Side-chain replacements in a nanobody against a staphylococcal HNH endonuclease

Target, HNH endonuclease from Staphylococcus (possibly a single domain of it): MTMQKFTDIQKERIINIIESKTTNKGICNCDNPNMRVLDGQYYLPLLSATYGNEPITLINVLCENCGRLRTYSKDFFESN

Starting binder, a nanobody numbered sequentially along its chain: EVQLVESGGGLVQPGGSLRLSCAASGVTGDIYSAGWFRQAPGKGREFVATHSTFEGVGRTNYADSVKGRFTISRDNAGNSVYLQMNSLRAEDTAVYYCLFNIVSRRGGVRHYYYWGQGTQVTVSS

The two are predicted to dock like this:
């Protein structure tokens, strides 16, 4: 598997979409939120007779201040 | 260090207008988005309005409860954000907080979020 690497523009687009589509703006509740979109290949495996072993592909956003990880379906960003 | 200072709150009668200002100092990155939230007594903090910039294009978004009555804007330098509040109602009474998303690209993209201290808006007959 090839590691997913986002360009700076792609990372900013991901944050822009999250802010436009969510009421909490994707911000953690810590004192000094510092959010970064992570590179890497992430997935959530499914136990599904219908889809075999096709996983849900994920995008992760880390708060480097408090360590909270917010996880989104990658398809959410592809449909927006 | 980034500091946000809100101003322009006060007491106003229903149907009146106020203009809130939020000025940022100590900013070392780009202001990616700026906006306003509000919190009434005994309630959670709720979204009011935001202005964001992506690839040079500005975009605004409003909570349904304020659409058509409130207008968000930024100055040309982008270090201040304003909320023009018209046709004010009793339910607009709250502490209003500004929020800035400051993007830094040194060593990778990071989005830093800063809250202001809040300014009280009271709408009472």
């Amino acid at each position: 598997m090839t590691m997913q690497k986002f360009t700076d523009i792609q990372k900013e687009r991901i944050i822009n979409i999250i802010e436009s589509k969510t009421t909490n703006k994707g911000i953690c509740n810590c004192d000094n939120p510092n959010m970064r979109v992570l590179d890497g290949q992430y997935y959530l495996p499914l136990l599904s007779a219908t889809y075999g072993n096709e996983p849900i592909t994920l995008i992760n956003v880390l708060c480097e201040n408090c360590g909270r990880l917010r996880t989104y379906s990658k398809d959410f960003f592809e449909s927006n | 260090e980034v500091q946000l200072v809100e101003s322009g709150g006060g007491l106003v009668q229903p149907g009146g207008s106020l203009r809130l200002s939020c000025a940022a100092s100590g900013v070392t990155g780009d202001i990616y988005s700026a906006g306003w939230f509000r919190q009434a007594p005994g309630k959670g903090r709720e979204f009011v309005a935001t202005h964001s910039t992506f690839e040079g294009v500005g975009r605004t978004n409003y909570a349904d409860s304020v659409k058509g009555r409130f207008t968000i804007s930024r100055d040309n330098a982008g270090n201040s954000v304003y909320l023009q509040m018209n046709s004010l109602r009793a339910e607009d009474t709250a502490v209003y907080y500004c929020l800035f998303n400051i993007v830094s690209r040194r060593g990778g993209v990071r989005h830093y979020y800063y809250w202001g201290q809040g300014t009280q808006v009271t709408v009472s007959s």

All structures and binding outcomes here are in silico predictions, and none was measured.

Step 1. The binder received Y32R in CDR1 and R110K in CDR3. Tyr32 had rested against the target's helical Glu12 and Asn16, hydrogen bonding to the Glu12 backbone. Arg110 had formed a salt bridge with target Glu64 while lying against the like-charged Arg36. The variant scored below the starting design, which remained the running best. It could not be placed reliably on the target. Lysine keeps the charge of arginine but lacks its broad guanidinium group, and Arg32 trades a ring for a flexible cation, so either replacement may have contributed.

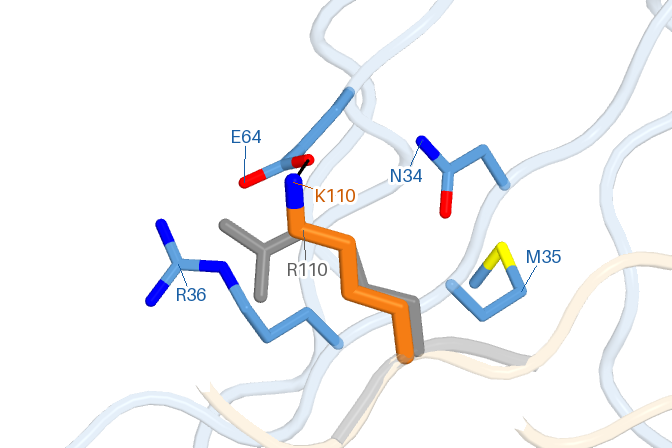
R110K with target Asn34, Met35, Arg36 and Glu64, showing the old side chain in gray, the new one in orange and the target's residues in blue. Each close-up shows one of several predicted models, with close polar atoms joined by dashes; some don't hold up in repeat predictions, and the text doesn't count them.

Step 2. L99Y enlarged a CDR3 residue of the binder that had only grazed Ile27, in a target loop. Predicted affinity was essentially unchanged, and the replacement was not kept. Tyr99 made fuller contact with Ile27. Elsewhere, binder Phe37 reached target Asn24, and binder Asn61 hydrogen bonded to the backbone of target Ser20. There appeared to be room for a ring here, although the added contacts brought no evident benefit.

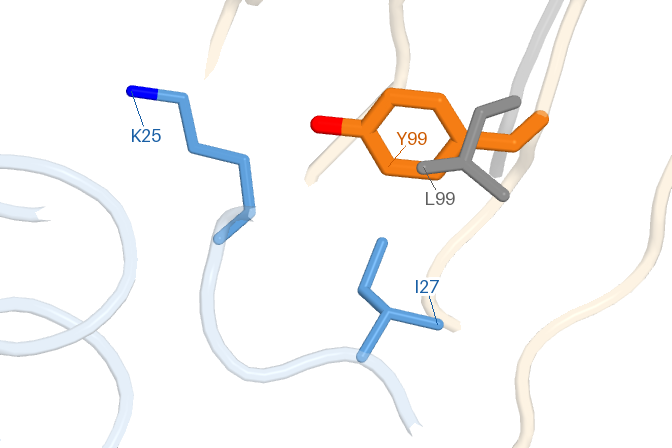
L99Y beside target Lys25 and Ile27.

Step 3. L99A and Y113S shortened two CDR3 side chains. Leu99 had been at the edge of target Ile27. Tyr113 had lain against target Ile27, Pro33 and Met35, with a hydrogen bond to Glu19 and a backbone-to-backbone hydrogen bond to Pro33. The variant was a far poorer predicted binder than the running best and was dropped. No dependable binding geometry emerged. Serine is too short to cover that nonpolar patch while reaching Glu19, which made Y113S the likelier cause, though the effect of L99A was not separated.

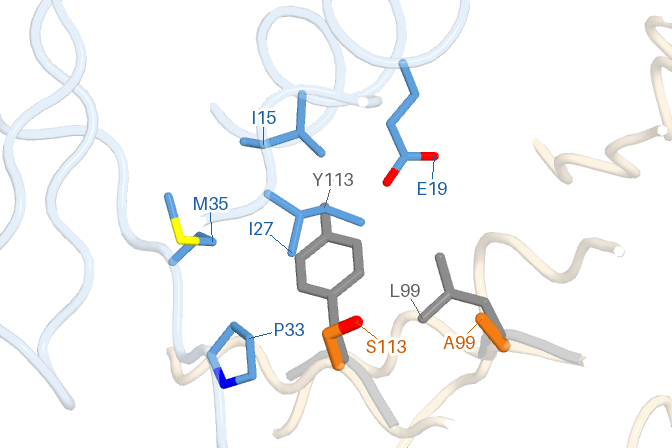
Y113S and L99A, laid onto the earlier design's pose, with target Ile15, Glu19, Ile27, Pro33 and Met35.

Step 4. V109G and Y112F were made together in CDR3. The binder's Val109 had leaned on Asp8 and Lys11 of the target helix, and Tyr112 on Asn34 of a target strand. Predicted affinity decreased sharply, so the starting design stayed. The position of the variant on the target was uncertain. Glycine removes a side chain and loosens the backbone, which could have unsettled the loop. Tyr112 lost only its hydroxyl, but a cost from that could not be excluded.

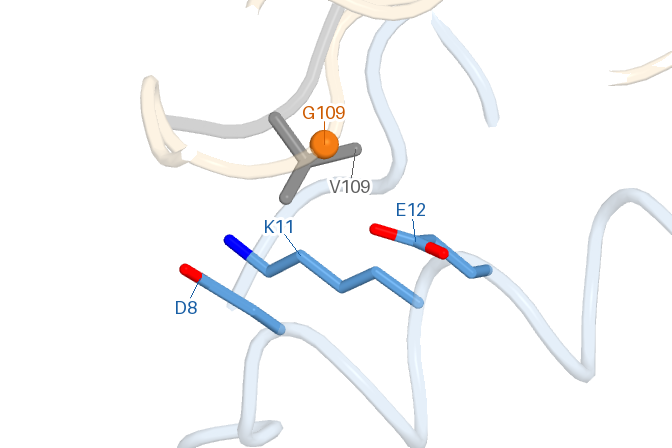
V109G, laid onto the earlier design's pose, with target Asp8, Lys11 and Glu12.

Step 5. R59T removed a positive charge from the binder's CDR2, where Arg59 had made no persistent contact with the target. The variant scored about level with the running best and was not carried forward. Thr59 did not engage the target either, consistent with a position that contributed little to the interface.

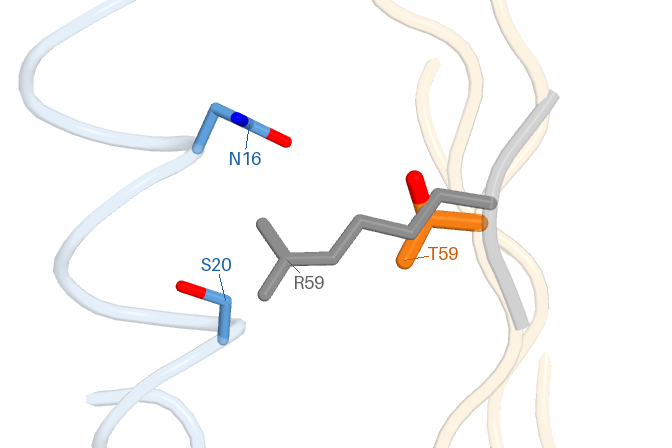
R59T with target Asn16 and Ser20.

Step 6. Y32T, F54D and R110Y altered all three CDRs. Binder Tyr32 had contacted target Glu12 and Asn16, Phe54 had covered Glu12, Arg13 and Asn16 on the same helix, and Arg110 had paired with Glu64 beside Arg36. The combination was expected to reduce affinity and was set aside. It gave no trustworthy model of the complex. Asp54 would put a carboxylate near Glu12 in place of a broad nonpolar ring, and Tyr110 cannot form a salt bridge. Both were plausible costs, but no replacement could be singled out.

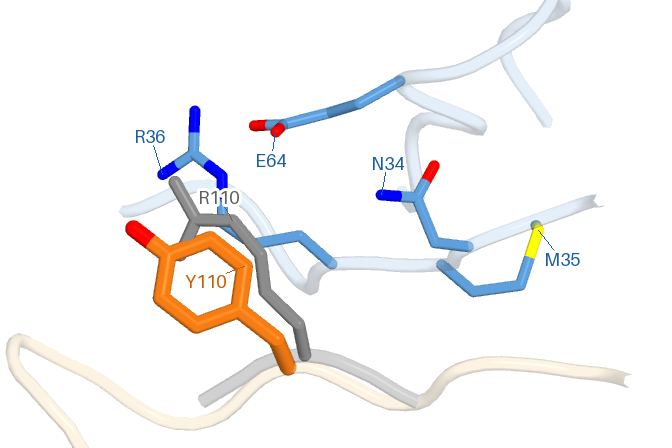
R110Y with target Asn34, Met35, Arg36 and Glu64.

Step 7. Y113I alone replaced the binder tyrosine that had spanned target Ile27, Pro33 and Met35 and hydrogen bonded to Glu19. It scored far below the running best, which was retained. The variant had no well-defined placement on the target. Hydrophobicity was apparently not enough here: isoleucine is shorter, branches close to the backbone, and offers neither a flat ring nor a hydroxyl. The result also showed that losing Tyr113 could have been sufficient to explain step 3.

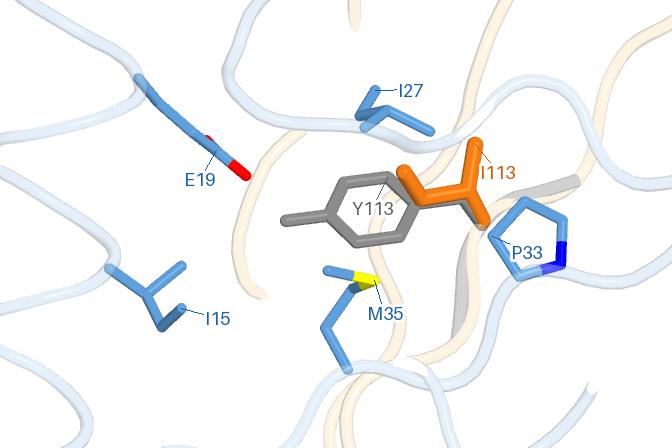
Y113I, laid onto the earlier design's pose, with target Ile15, Glu19, Ile27, Pro33 and Met35.

Step 8. S52L changed a small polar residue in the binder's CDR2 that had just brushed target Asn16. Predicted affinity increased, and this variant became the running best. Leu52 settled against Glu19 and Ser20 on the target helix. Binder Leu99 also gained contact with target Lys25, and Tyr113 now pressed against Glu19 as well as hydrogen bonding to it. Leucine probably filled space that serine had left open, since even polar residues such as glutamate have methylene groups for a nonpolar side chain to rest on.

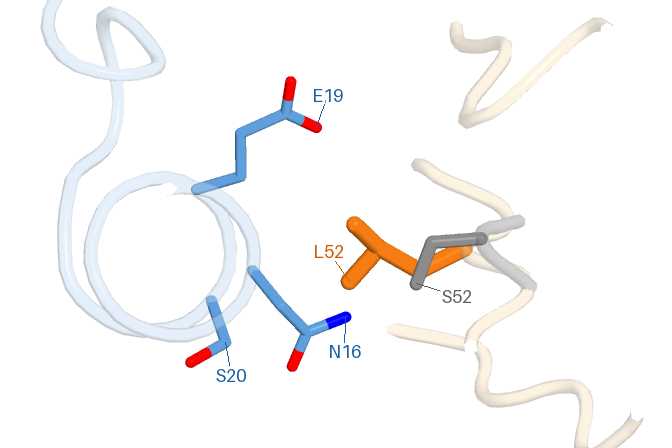
S52L with target Asn16, Glu19 and Ser20.

Step 9. I31V in CDR1 and V109P in CDR3 were added to the Leu52 design. Ile31 had no lasting target contact, while Val109 now sat against target Asp8 and Glu12. The variant was a better predicted binder, and both replacements entered the running best. Val31 stayed clear of the target, whereas Pro109 touched Asp8, Lys11 and Glu12. Proline restricts the backbone and may have held CDR3 in a shape that suited the helix. An indirect contribution from Val31 remained possible.

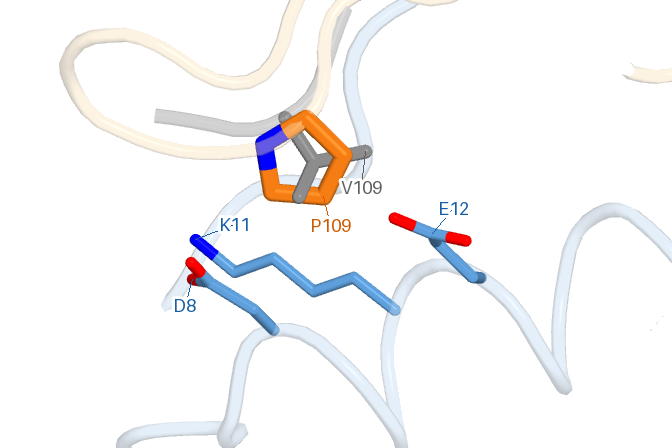
V109P with target Asp8, Lys11 and Glu12.

Step 10. L99Q put a polar amide in place of the binder leucine, which by then lay along target Lys25. The replacement was expected to reduce affinity, so Leu99 was kept. Gln99 hydrogen bonded to Lys25, but the nonpolar contact was gone, and binder Tyr113 lost its close fit against target Glu19. A hydrogen bond to a lysine competes with water and may not have repaid those losses. Together with the tolerated tyrosine of step 2, this suggested a preference for substantial nonpolar surface at position 99.

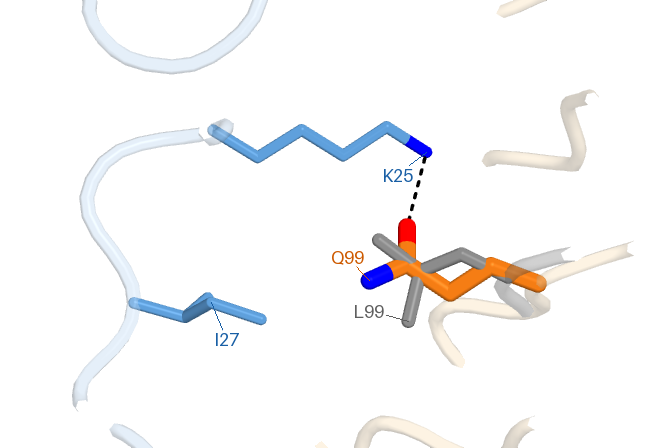
L99Q beside target Lys25 and Ile27.

Step 11. L99I and Y113K were combined in CDR3. Binder Leu99 had contacted target Lys25, and Tyr113 had been seated among Glu19, Ile27, Pro33 and Met35. A large decrease in predicted affinity followed, and the running best stood. The complex could not be modelled with confidence. Lysine could in principle pair with Glu19, but its thin, charged side chain is a poor substitute for a ring on a nonpolar patch. That reading agreed with step 7, although Ile99 may have added to the loss.

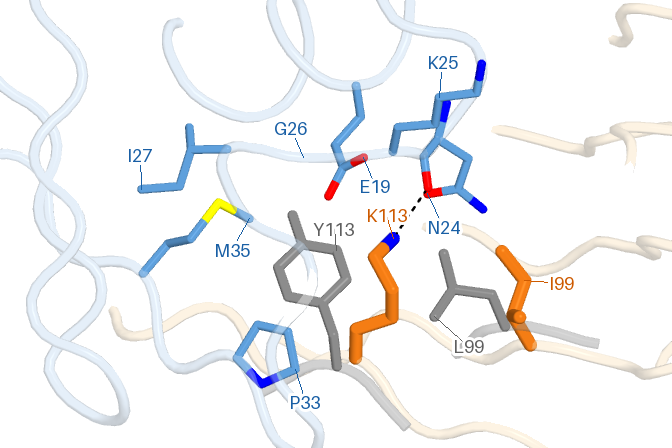
Y113K and L99I with target residues including Glu19, Lys25, Ile27, Pro33 and Met35.

Step 12. The binder received Y32A in CDR1, with T50D and G58S in CDR2. Tyr32 had touched target Glu12 and Asn16 and hydrogen bonded to the Glu12 backbone. Thr50 had hydrogen bonded to target Lys25, and Gly58 had no regular contact. This variant scored above the running best and replaced it, with all three changes carried forward. Asp50 lay against Lys25 and formed a salt bridge with it, while binder Leu99 lost its contact with that lysine. Neither Ala32 nor Ser58 held a contact with the target. The new charge pair was the most visible explanation, but it was not tested alone. The Tyr32 ring was dispensable in this setting, so its removal need not have caused the losses in steps 1 and 6.

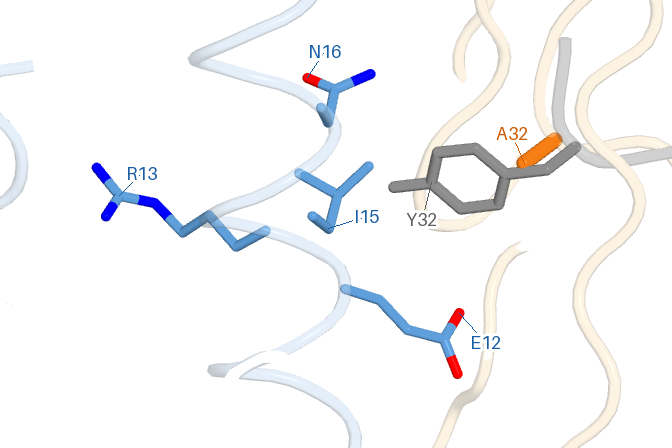
Y32A with target Glu12, Arg13, Ile15 and Asn16.

Step 13. P109Y introduced a large aromatic residue where the binder's proline had met target Asp8, Lys11 and Glu12. The result was a much poorer predicted binder, and Pro109 stayed. Tyr109 touched the same residues and added a hydrogen bond to Glu12, but binder Arg105 lost its contact and salt bridge with that glutamate. The bulky ring probably displaced Arg105 from its partner, and giving up the constraint of proline may have compounded the cost.

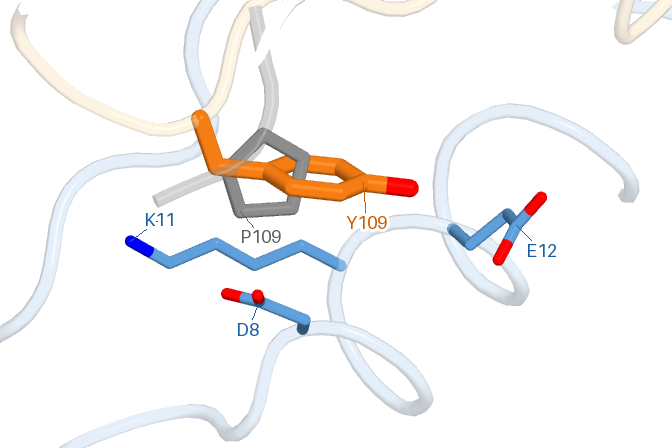
P109Y with target Asp8, Lys11 and Glu12.

Step 14. Y113P replaced the binder tyrosine that had contacted target Glu19, Ile27, Pro33 and Met35, with hydrogen bonds to Glu19 and the Pro33 backbone. Predicted affinity decreased steeply, and the variant was discarded. No convincing bound arrangement was found. Like serine, isoleucine and lysine, proline lacks the aromatic ring. It also has no backbone NH, so it would be likely to disrupt the main-chain pairing with Pro33.

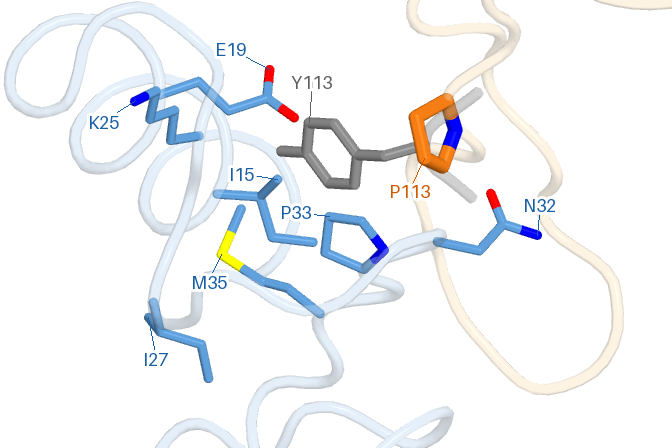
Y113P with target residues including Glu19, Ile27, Pro33 and Met35.

Step 15. R105N, P109L and R110Y all fell in CDR3. Binder Arg105 had formed a salt bridge with target Glu12, Pro109 had rested on Asp8, Lys11 and Glu12, and Arg110 had paired with Glu64 next to Arg36. The variant scored below the running best and was not adopted. Asn105 hydrogen bonded to Asp8, Leu109 kept the partners of proline, and Tyr110 lay against Asn34, Arg36 and Glu64. Relief of the like-charge approach to Arg36 apparently did not offset the loss of both salt bridges and the loop's proline, though their separate shares were unknown.

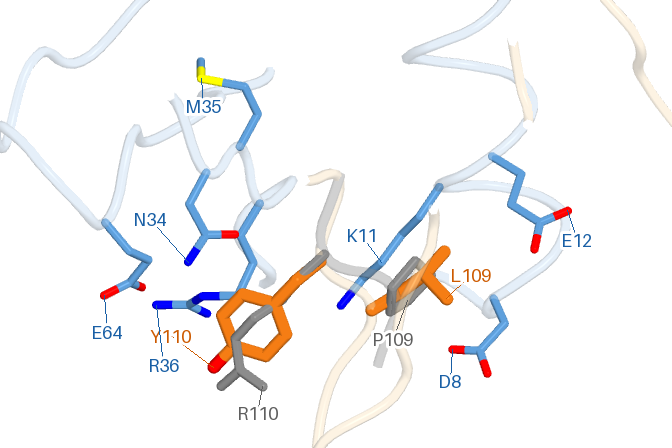
P109L and R110Y with target Asp8, Lys11, Glu12, Asn34, Met35, Arg36 and Glu64.

Step 16. F54R in CDR2 was joined by R105H and G107D in CDR3. Binder Phe54 had covered target Ile9, Glu12, Arg13 and Asn16, Arg105 had paired with Glu12, and Gly107 had made no consistent contact. The set was expected to reduce affinity greatly, leaving the running best unchanged. Arg54 retained only Arg13, bringing two positive charges together, and His105 scarcely reached Glu12. Binder Leu52 also came away from target Glu19 and Ser20. Asp107 gained a salt bridge with target Arg36, but this was probably outweighed by the weakened hold along the helix.

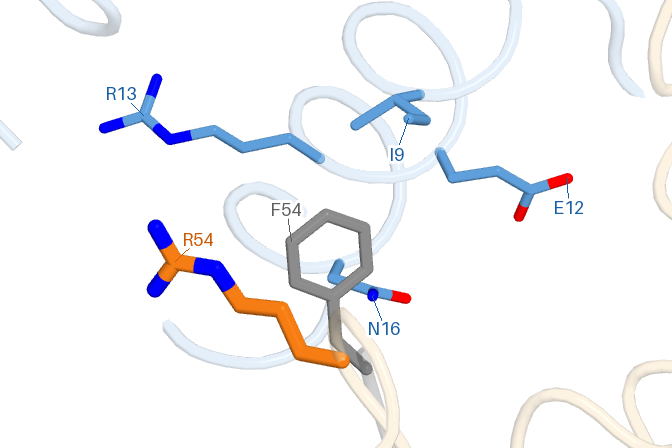
F54R with target Ile9, Glu12, Arg13 and Asn16.

The best design overall came from step 12 and carried I31V, Y32A, T50D, S52L, G58S and V109P. It was a far better predicted binder than the starting nanobody, with moderate confidence in its modelled interface.

Final sequence: EVQLVESGGGLVQPGGSLRLSCAASGVTGDVASAGWFRQAPGKGREFVADHLTFEGVSRTNYADSVKGRFTISRDNAGNSVYLQMNSLRAEDTAVYYCLFNIVSRRGGPRHYYYWGQGTQVTVSS

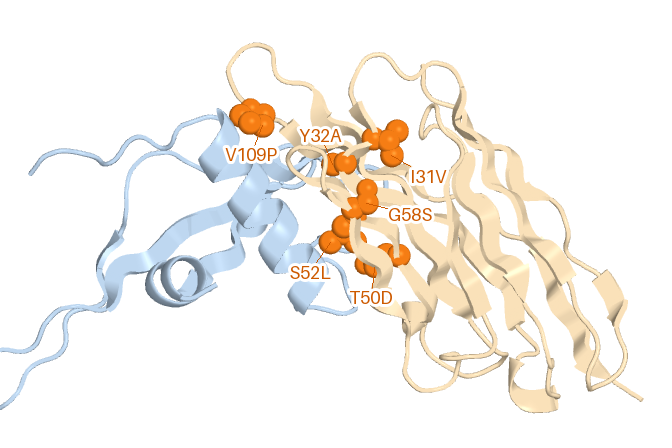
The whole final complex, with the target in pale blue, the binder in pale orange and the side chains that differ from the start as orange spheres.

The predictions favored a binder that grips both the target helix from Asp8 to Ser20 and the neighboring loop and strand. The clearest preference was for tyrosine at binder position 113, with its ring on target Ile27, Pro33 and Met35 and a hydrogen bond to Glu19. Every variant lacking it fared far worse. Backbone hydrogen bonds from binder His111 and Tyr113 to target Met35 and Pro33 secured this stretch of CDR3, with Tyr112 against Asn34. Binder Ser33 and Asn101 also hydrogen bonded to Glu19, although neither was varied.

Along the helix, the predictions favored nonpolar binder side chains: leucine at 52, the only gain traced to a single replacement, phenylalanine at 54, and a compact proline at 109. The best design also matched charges, pairing binder Asp50 with target Lys25, Arg105 with Glu12, and Arg110 with Glu64, though support for these came mainly from combined replacements. Binder position 99 accepted leucine or tyrosine, position 32 could be small, and position 59 seemed indifferent.

The predictions argued against removing the ring at binder position 113, placing a bulky aromatic at 109 or glutamine at 99, and, less certainly, putting a charge at 54. A new hydrogen bond or salt bridge did not improve predicted affinity in steps 10, 13, 15 and 16, where it came with the loss of established contacts.